Client: How does a minibinder hold a site that mixes greasy side chains, backbone hydrogen-bonding groups and scattered charges? The target is a protein-glutamate methylesterase from Paenibacillaceae, possibly one domain of it.

Target: MSGLPANLNGSLVIVQHMPAGFTRSLAQRLDSLCAISVMEAEDNQPLRKGCAYIAPGNYHMEVCQKRDGTFYLSLNQKELRAGHRPSVDVLFESISRLSYSAKHAIIMTGMGSDGTAGIKAMKETGIQTVIAEDESTCIVFGMPRAAIQAGVVDKVVPLHEISDQLVRCLNC

Starting binder: QQSPLRDLFGKLRLILSFAAERRGRRPERFQYAIRRFSPAEVEELRDWFEEYGPDEPFEVGNFAFLFP

This is the structural model for those sequences.
Amino acid sequence: MSGLPANLNGSLVIVQHMPAGFTRSLAQRLDSLCAISVMEAEDNQPLRKGCAYIAPGNYHMEVCQKRDGTFYLSLNQKELRAGHRPSVDVLFESISRLSYSAKHAIIMTGMGSDGTAGIKAMKETGIQTVIAEDESTCIVFGMPRAAIQAGVVDKVVPLHEISDQLVRCLNC
Amino acid sequence: QQSPLRDLFGKLRLILSFAAERRGRRPERFQYAIRRFSPAEVEELRDWFEEYGPDEPFEVGNFAFLFP
């Protein structure tokens, strides 16, 4: 009865380092609990506003652009990227190749440095906002620390403030 | 007014904190997510994770990207 999707003025694409088989259950549970639609990504799936797409465990997820300027998701099982599939770097590097300039990246709690190389690529081709999660709210302050130390982060924001910051970016 | 993304990020973080507990990590570093929801909400999601979560622990890591 509750749970009409929130009218988010954008699409959210998510890589979370998780085992195969769990990402579907996770997406379904979040979809039932949250105002926005949440789904495990499917190959060749068009992006729609108001939706969040979670990369399936054991697949890389890339954002691709059609000639008409619209976006879709592409899945593959190419080689692990620094031990990960999905990899944030693979996702972000695909986004760096898009001609669309209204891009925002968030790097949150995680071990290692996945995402930093991808953010560098996006900085070279144009990105509006890069947010890293502040250490105070991280489970593991690895991936955000690596991005901060690389000098590619615009804002360092604790978890409870990230969603409001992102919505403001969409409304500009 | 609350962002529709706050529930998503918060609940995702709760799930990650349950996974991190299985790996022996101390809960003090994830108290934000636990404290932002009612005890009933936390317990309901914990019960779900106990029943439907993976048997093996997994490393915590994430990101999100947003298109307008």

Consultant: It must cover nonpolar surface without stranding polar groups. This design offers its first helix and a terminal strand that pairs with the target's backbone. All structures and binding changes here are computed, with no measurement to confirm them. Mutated residues are the binder's, and the residues they touch are the target's.

Client: What about phenylalanine 65 to alanine, in the strand?

Consultant: The ring packs against target Val13, Ile95, Lys103, His104 and Met122. Removing it brings a predicted gain, and this becomes the running best. The backbone hydrogen bond to Val13 survives, while binder Asn62 gains one to Met108, so the ring may have hindered the strand's seating.

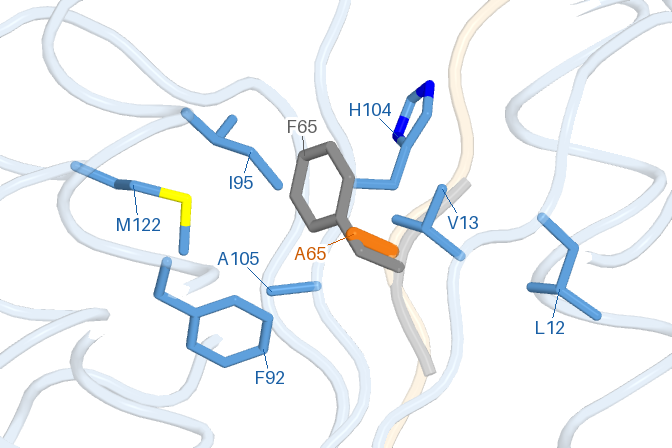
Phenylalanine 65 to alanine near Val13 and Ile95, with the old side chain gray, the new orange and target residues blue. Throughout, dashed lines are the polar contacts of just the one model drawn; a bond that most other predictions lack is treated as absent in the text.

Client: And phenylalanine 9 to leucine, valine 60 to proline and alanine 64 to isoleucine?

Consultant: Phe9, in the first helix, touches target Leu12, Ile106, Ile162, Ser163 and Leu166. Loop residue Val60 grazes Thr109, and Ala64 hydrogen-bonds to Ile106. Predicted binding is unchanged. Leucine keeps Ile162 and Ser163, perhaps enough cover, while the other two make only glancing contact.

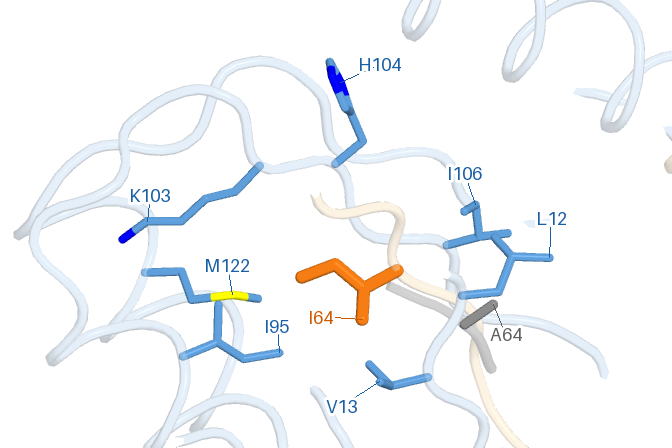
Alanine 64 to isoleucine near target Leu12, Val13 and Ile106.

Client: Glutamine 2 to serine?

Consultant: Gln2 starts the first helix without a steady partner. The mutation is predicted to be tolerated, and serine finds no partner either.

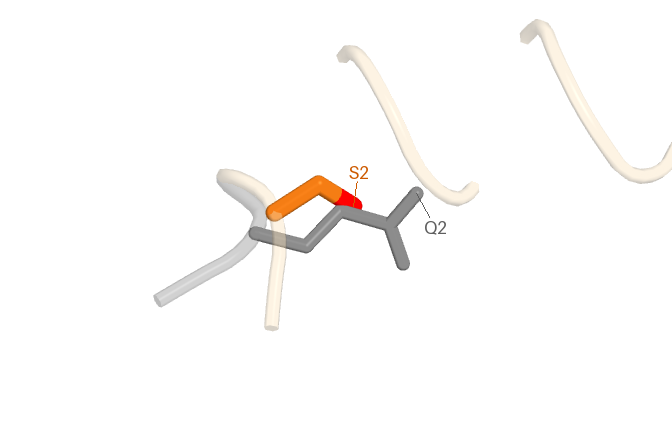
Glutamine 2 to serine, with no target residue close enough to draw.

Client: Arginine 29 to histidine, arginine 36 to tyrosine and glycine 61 to serine?

Consultant: In the second helix, binder Arg29 forms a salt bridge with Glu135 and Arg36 brushes His160. Gly61 pairs with the His17 backbone. Predicted binding stays level. Histidine meets Ile139, tyrosine His160, and serine His17 and Met143, possibly offsetting the lost bridge.

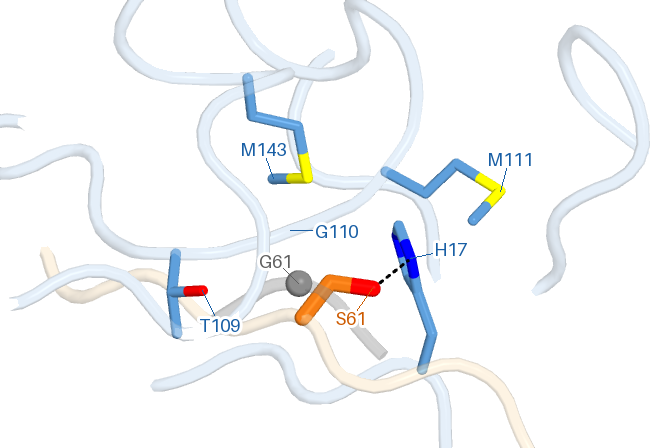
Glycine 61 to serine beside target His17 and Met143.

Client: Aspartate 7 to glutamine with phenylalanine 9 to tyrosine?

Consultant: Asp7 skims Leu33 and Cys34, and Phe9 occupies the patch around Ile162. The pair is predicted to impair binding. Glutamine changes little, while tyrosine retains only Ile162 and Leu166. Its hydroxyl may suit this greasy spot poorly, though neither mutation is isolated.

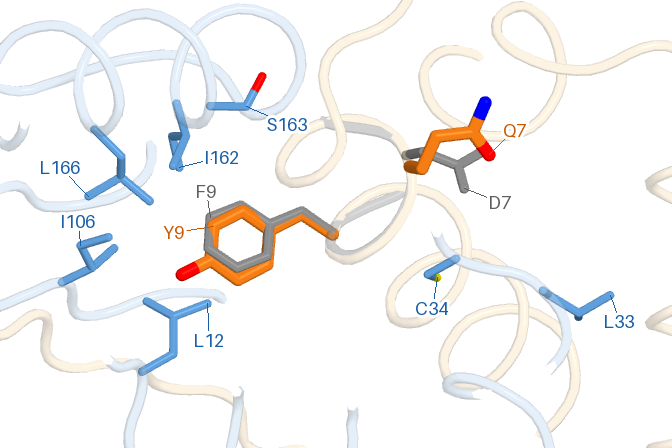
Phenylalanine 9 to tyrosine and aspartate 7 to glutamine, with target Leu33, Ile162 and Leu166.

Client: Glutamine 1 to asparagine, phenylalanine 49 to leucine and leucine 66 to arginine?

Consultant: Gln1 hardly touches anything, and Phe49, in the third helix, rests on Phe22. The strand's Leu66 contacts target Leu12, Leu166 and Leu170. The result is a large predicted loss. Leu49 still meets Phe22, but arginine gives up Leu12 and Leu166 and bonds to Asn9's backbone. Charge in a nonpolar slot is the likeliest culprit.

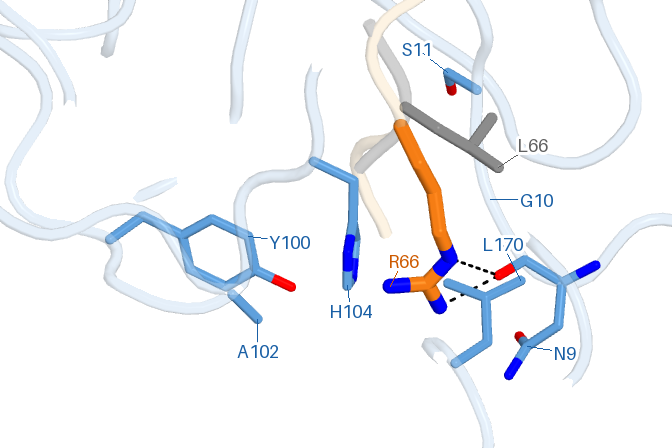
Leucine 66 to arginine near target Asn9, His104 and Leu170.

Client: Alanine 65 to glutamine?

Consultant: Ala65 offers just its backbone bond to Val13. Predicted binding is unchanged. Glutamine reaches Ile95 and hydrogen-bonds to His104 and Ala105, while binder Leu66 loses its His104 bond. Evidently a longer, flexible side chain fits here, without net benefit.

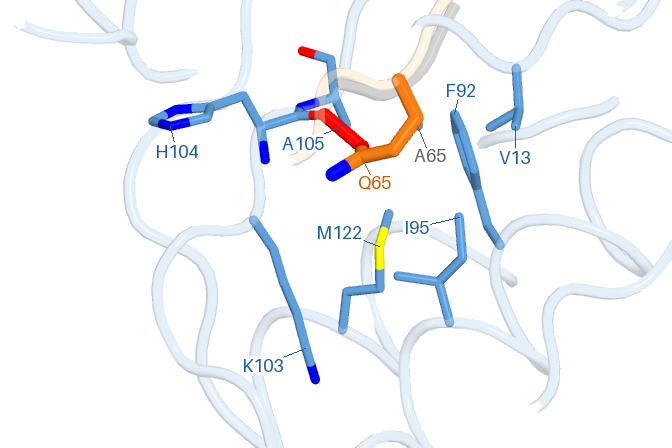
Alanine 65 to glutamine among target Ile95, His104 and Ala105.

Client: Leucine 8 to isoleucine, isoleucine 15 to valine and leucine 16 to valine?

Consultant: Along the first helix, these touch Leu30 and Cys34, Phe22 and Leu26, and, faintly, Ile139. Predicted binding is reduced. Those contacts persist, but binder Pro4 and Leu5 leave Ile36. Side chains branched near the backbone favor helices less, which may contribute.

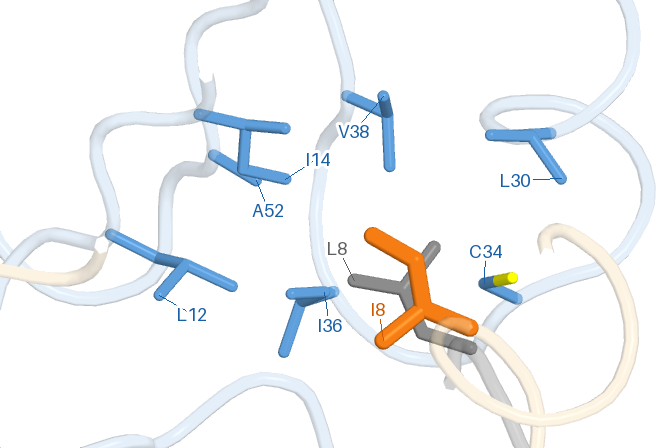
Leucine 8 to isoleucine by target Leu30, Cys34 and Val38.

Client: Alanine 64 to isoleucine alone?

Consultant: Ala64 touches target Leu12 and pairs with Ile106. The change is predicted to be tolerated. Isoleucine keeps the pairing and packs against Ile14 instead, apparently an even trade.

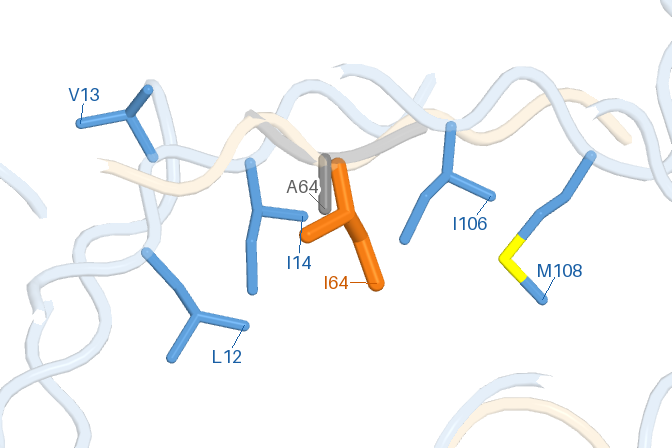
Alanine 64 to isoleucine near target Ile14 and Ile106.

Client: Leucine 8 to arginine, phenylalanine 9 to tyrosine and alanine 65 to leucine?

Consultant: The helix pair covers Leu30, Cys34 and the Ile162 patch, and Ala65 bonds to Val13. Together the mutations are predicted to be severely damaging. No reliable bound arrangement emerges, so contacts cannot explain it, though burying arginine is plausibly costly.

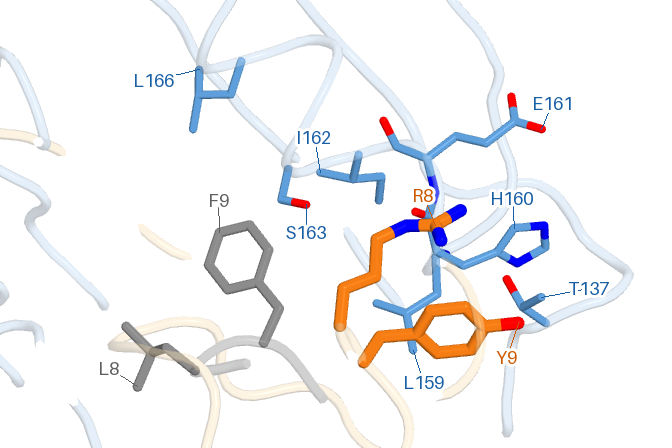
Phenylalanine 9 to tyrosine and leucine 8 to arginine, overlaid on the earlier pose near target Ile162 and Leu166.

Client: Leucine 8 to tryptophan?

Consultant: That leucine lies against Leu30 and Cys34. Replacing it gives a predicted loss. Tryptophan adds Ile14, Ile36 and Val38, but binder Pro4 leaves Ile36 and Arg6 loses its salt bridge to Asp164. The bulk probably displaces the helix, so more contact need not help.

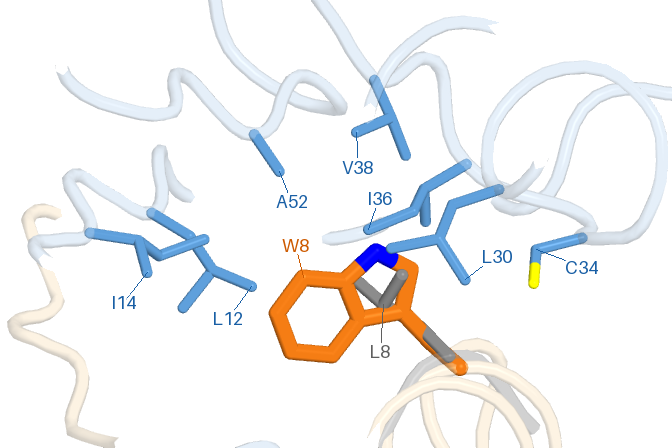
Leucine 8 to tryptophan among target Ile14, Leu30 and Ile36.

Client: Arginine 36 to isoleucine with leucine 66 to aspartate?

Consultant: Arg36 brushes His160, while Leu66 fills its nonpolar slot and pairs with His104. Predicted binding falls. Isoleucine finds no partner and aspartate keeps only Leu170. Either charge at 66 thus seems unwelcome, although both come with other mutations.

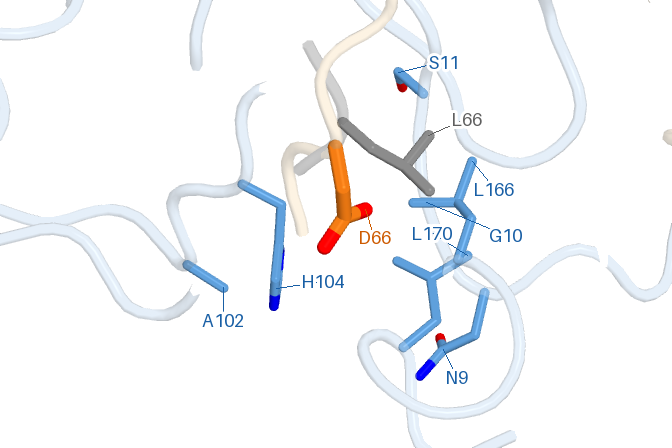
Leucine 66 to aspartate near target Leu166 and Leu170.

Client: Arginine 13 to aspartate?

Consultant: From the first helix, Arg13 bridges to Glu133, bonds to Thr137's backbone and packs against Thr109, Ile139 and Leu159. The reversal is predicted to be damaging. Aspartate keeps only Leu159 and sits near Glu133, suggesting repulsion as well as lost reach.

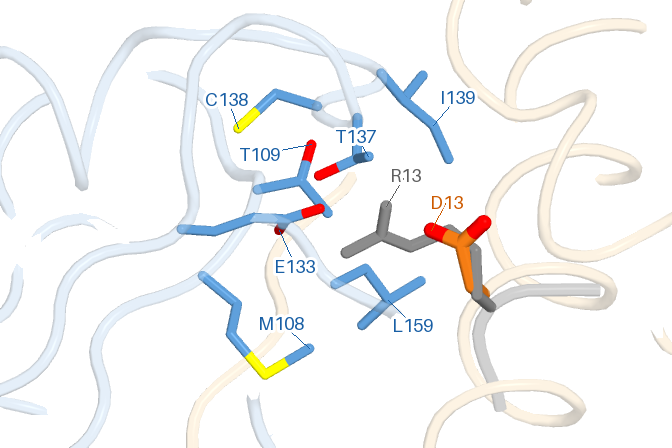
Arginine 13 to aspartate beside target Glu133 and Leu159.

Client: Phenylalanine 9 to alanine?

Consultant: The ring spans the patch from target Leu12 to Leu166. Trimming it is predicted to impair binding. Alanine has no steady contact, presumably leaving a hollow that leucine could partly fill.

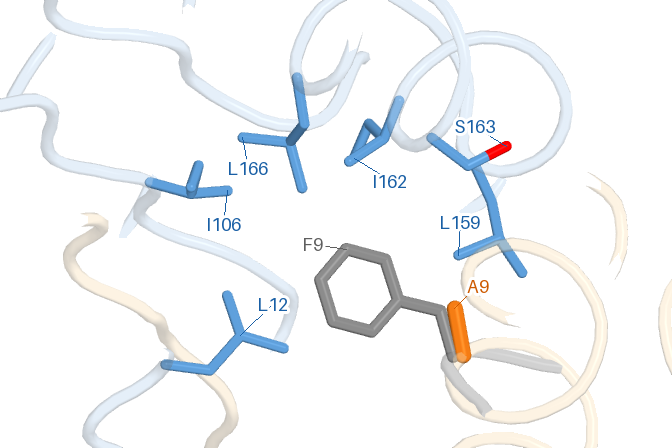
Phenylalanine 9 to alanine near target Ile106, Ile162 and Leu166.

Client: Asparagine 62 to tryptophan and phenylalanine 67 to glutamine?

Consultant: In the strand, Asn62 pairs with Met108 and Thr109. Phe67 pairs with Ser11 and packs against Leu47, Val63, Ile95 and Leu98. Predicted binding is reduced. Tryptophan merely touches Met108, and glutamine leaves the hydrophobic cluster. Both lose backbone bonds, so either could be responsible.

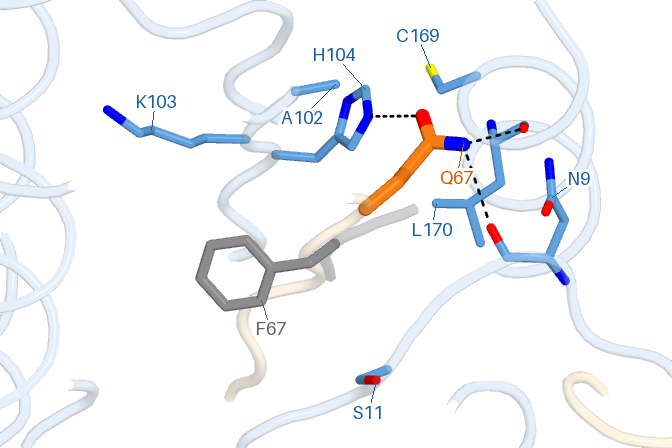
Phenylalanine 67 to glutamine near target Ser11 and Ala102.

Client: Arginine 13 to tyrosine with phenylalanine 63 to alanine?

Consultant: Arg13 holds Glu133 and Thr137, and the strand's Phe63 contacts Val15, Val88, Leu91, Phe92 and Ile107. The pair is predicted to be advantageous and becomes the running best, retaining Ala65. Tyrosine keeps Thr137, Ile139 and Leu159 without the salt bridge. Alanine keeps Val88 and the backbone bond to Val15. The strand may again sit better without a ring, but the credit cannot be divided.

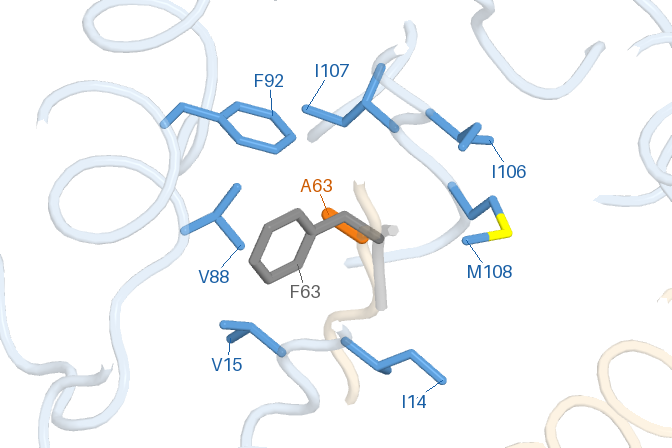
Phenylalanine 63 to alanine by target Val15, Val88 and Phe92.

Client: Proline 4 to alanine and aspartate 7 to arginine?

Consultant: Early in the first helix, Pro4 touches Ala35 and Ile36, and Asp7 skims Leu33. Predicted binding is unchanged. Alanine keeps Ile36, arginine has no partner, and binder Gln1 reaches target Leu8 and Asn9. This edge appears permissive.

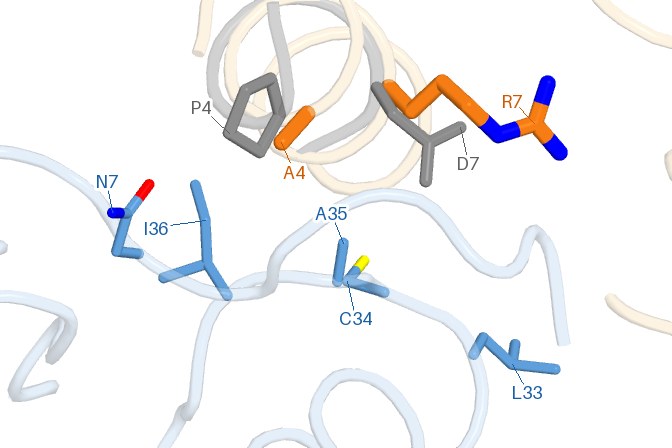
Proline 4 to alanine and aspartate 7 to arginine near target Leu33 and Ile36.

Client: Proline 4 to alanine, glutamine 31 to alanine and glycine 61 to alanine?

Consultant: Pro4 touches Ala35 and Ile36, Gln31 in the second helix has no partner, and Gly61 pairs with His17. Predicted binding is improved, making this the running best. Ala4 keeps Ile36, Ala31 stays clear, and Ala61 packs against His17 and Met143. That added methyl may help, but it is not isolated, and serine makes similar contacts in a neutral candidate.

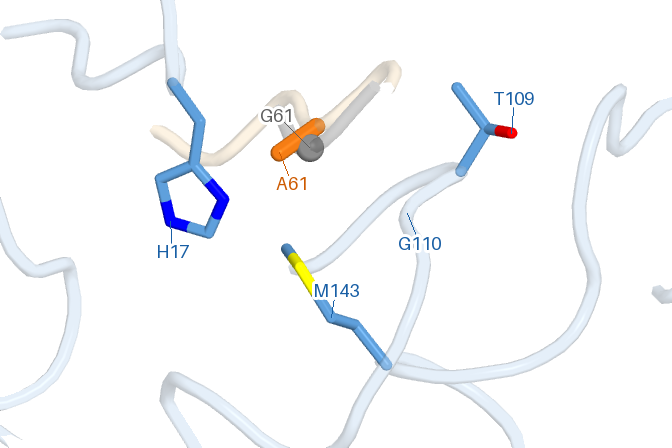
Glycine 61 to alanine beside target His17 and Met143.

Client: Phenylalanine 30 to tyrosine, glutamate 59 to serine and asparagine 62 to arginine?

Consultant: Phe30, in the second helix, touches Ile139, loop residue Glu59 touches Met111, and Asn62 bonds to Gln16, Met108 and Thr109. A large predicted loss follows. With no dependable model of the complex, the cause remains open.

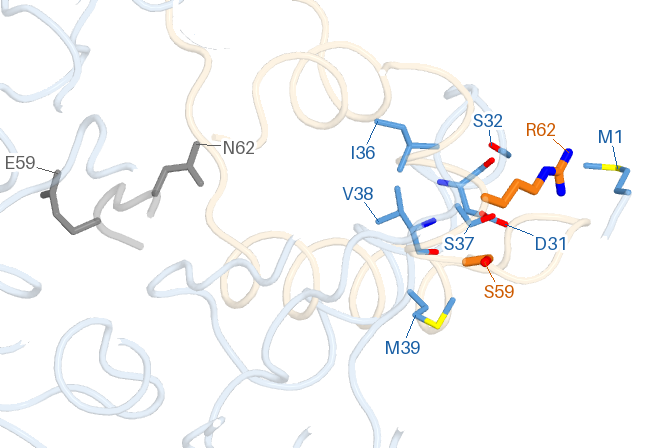
Asparagine 62 to arginine and glutamate 59 to serine, overlaid on the earlier pose near target Asp31, Ser32 and Ile36.

Client: Which design comes out best?

Consultant: The one with Tyr13 and alanines at 4, 31, 61, 63 and 65. Its predicted binding is greatly improved over the start, with a confidently modelled interface.

Final binder: QQSALRDLFGKLYLILSFAAERRGRRPERFAYAIRRFSPAEVEELRDWFEEYGPDEPFEVANAAALFP

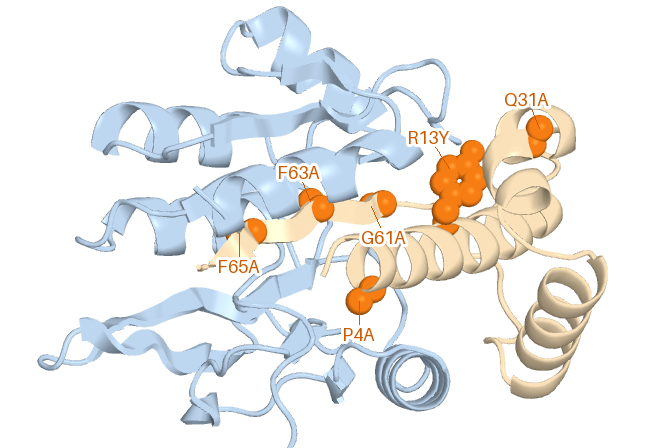
The final complex, target pale blue and binder pale orange, with side chains that differ from the start as orange spheres.

Client: So what does this target want?

Consultant: The predictions favor a strand paired with target Ser11, Val13, Val15, Ile106 and Met108. That goes with alanine at binder positions 61, 63 and 65, Asn62 kept, and hydrophobic Leu66 and Phe67. In the first helix, they favor leucine at 8, phenylalanine or perhaps leucine at 9, and tyrosine or arginine at 13, reaching Thr137. Binder Trp48, Phe49 and Phe58 cover target Phe22, though their importance is never isolated.

They disfavor phenylalanine at 65, tryptophan at 8, alanine at 9 and aspartate at 13. Less certainly, from combined mutations, they also disfavor tyrosine at 9, charge at 8 or 66, and bulky replacements at 62.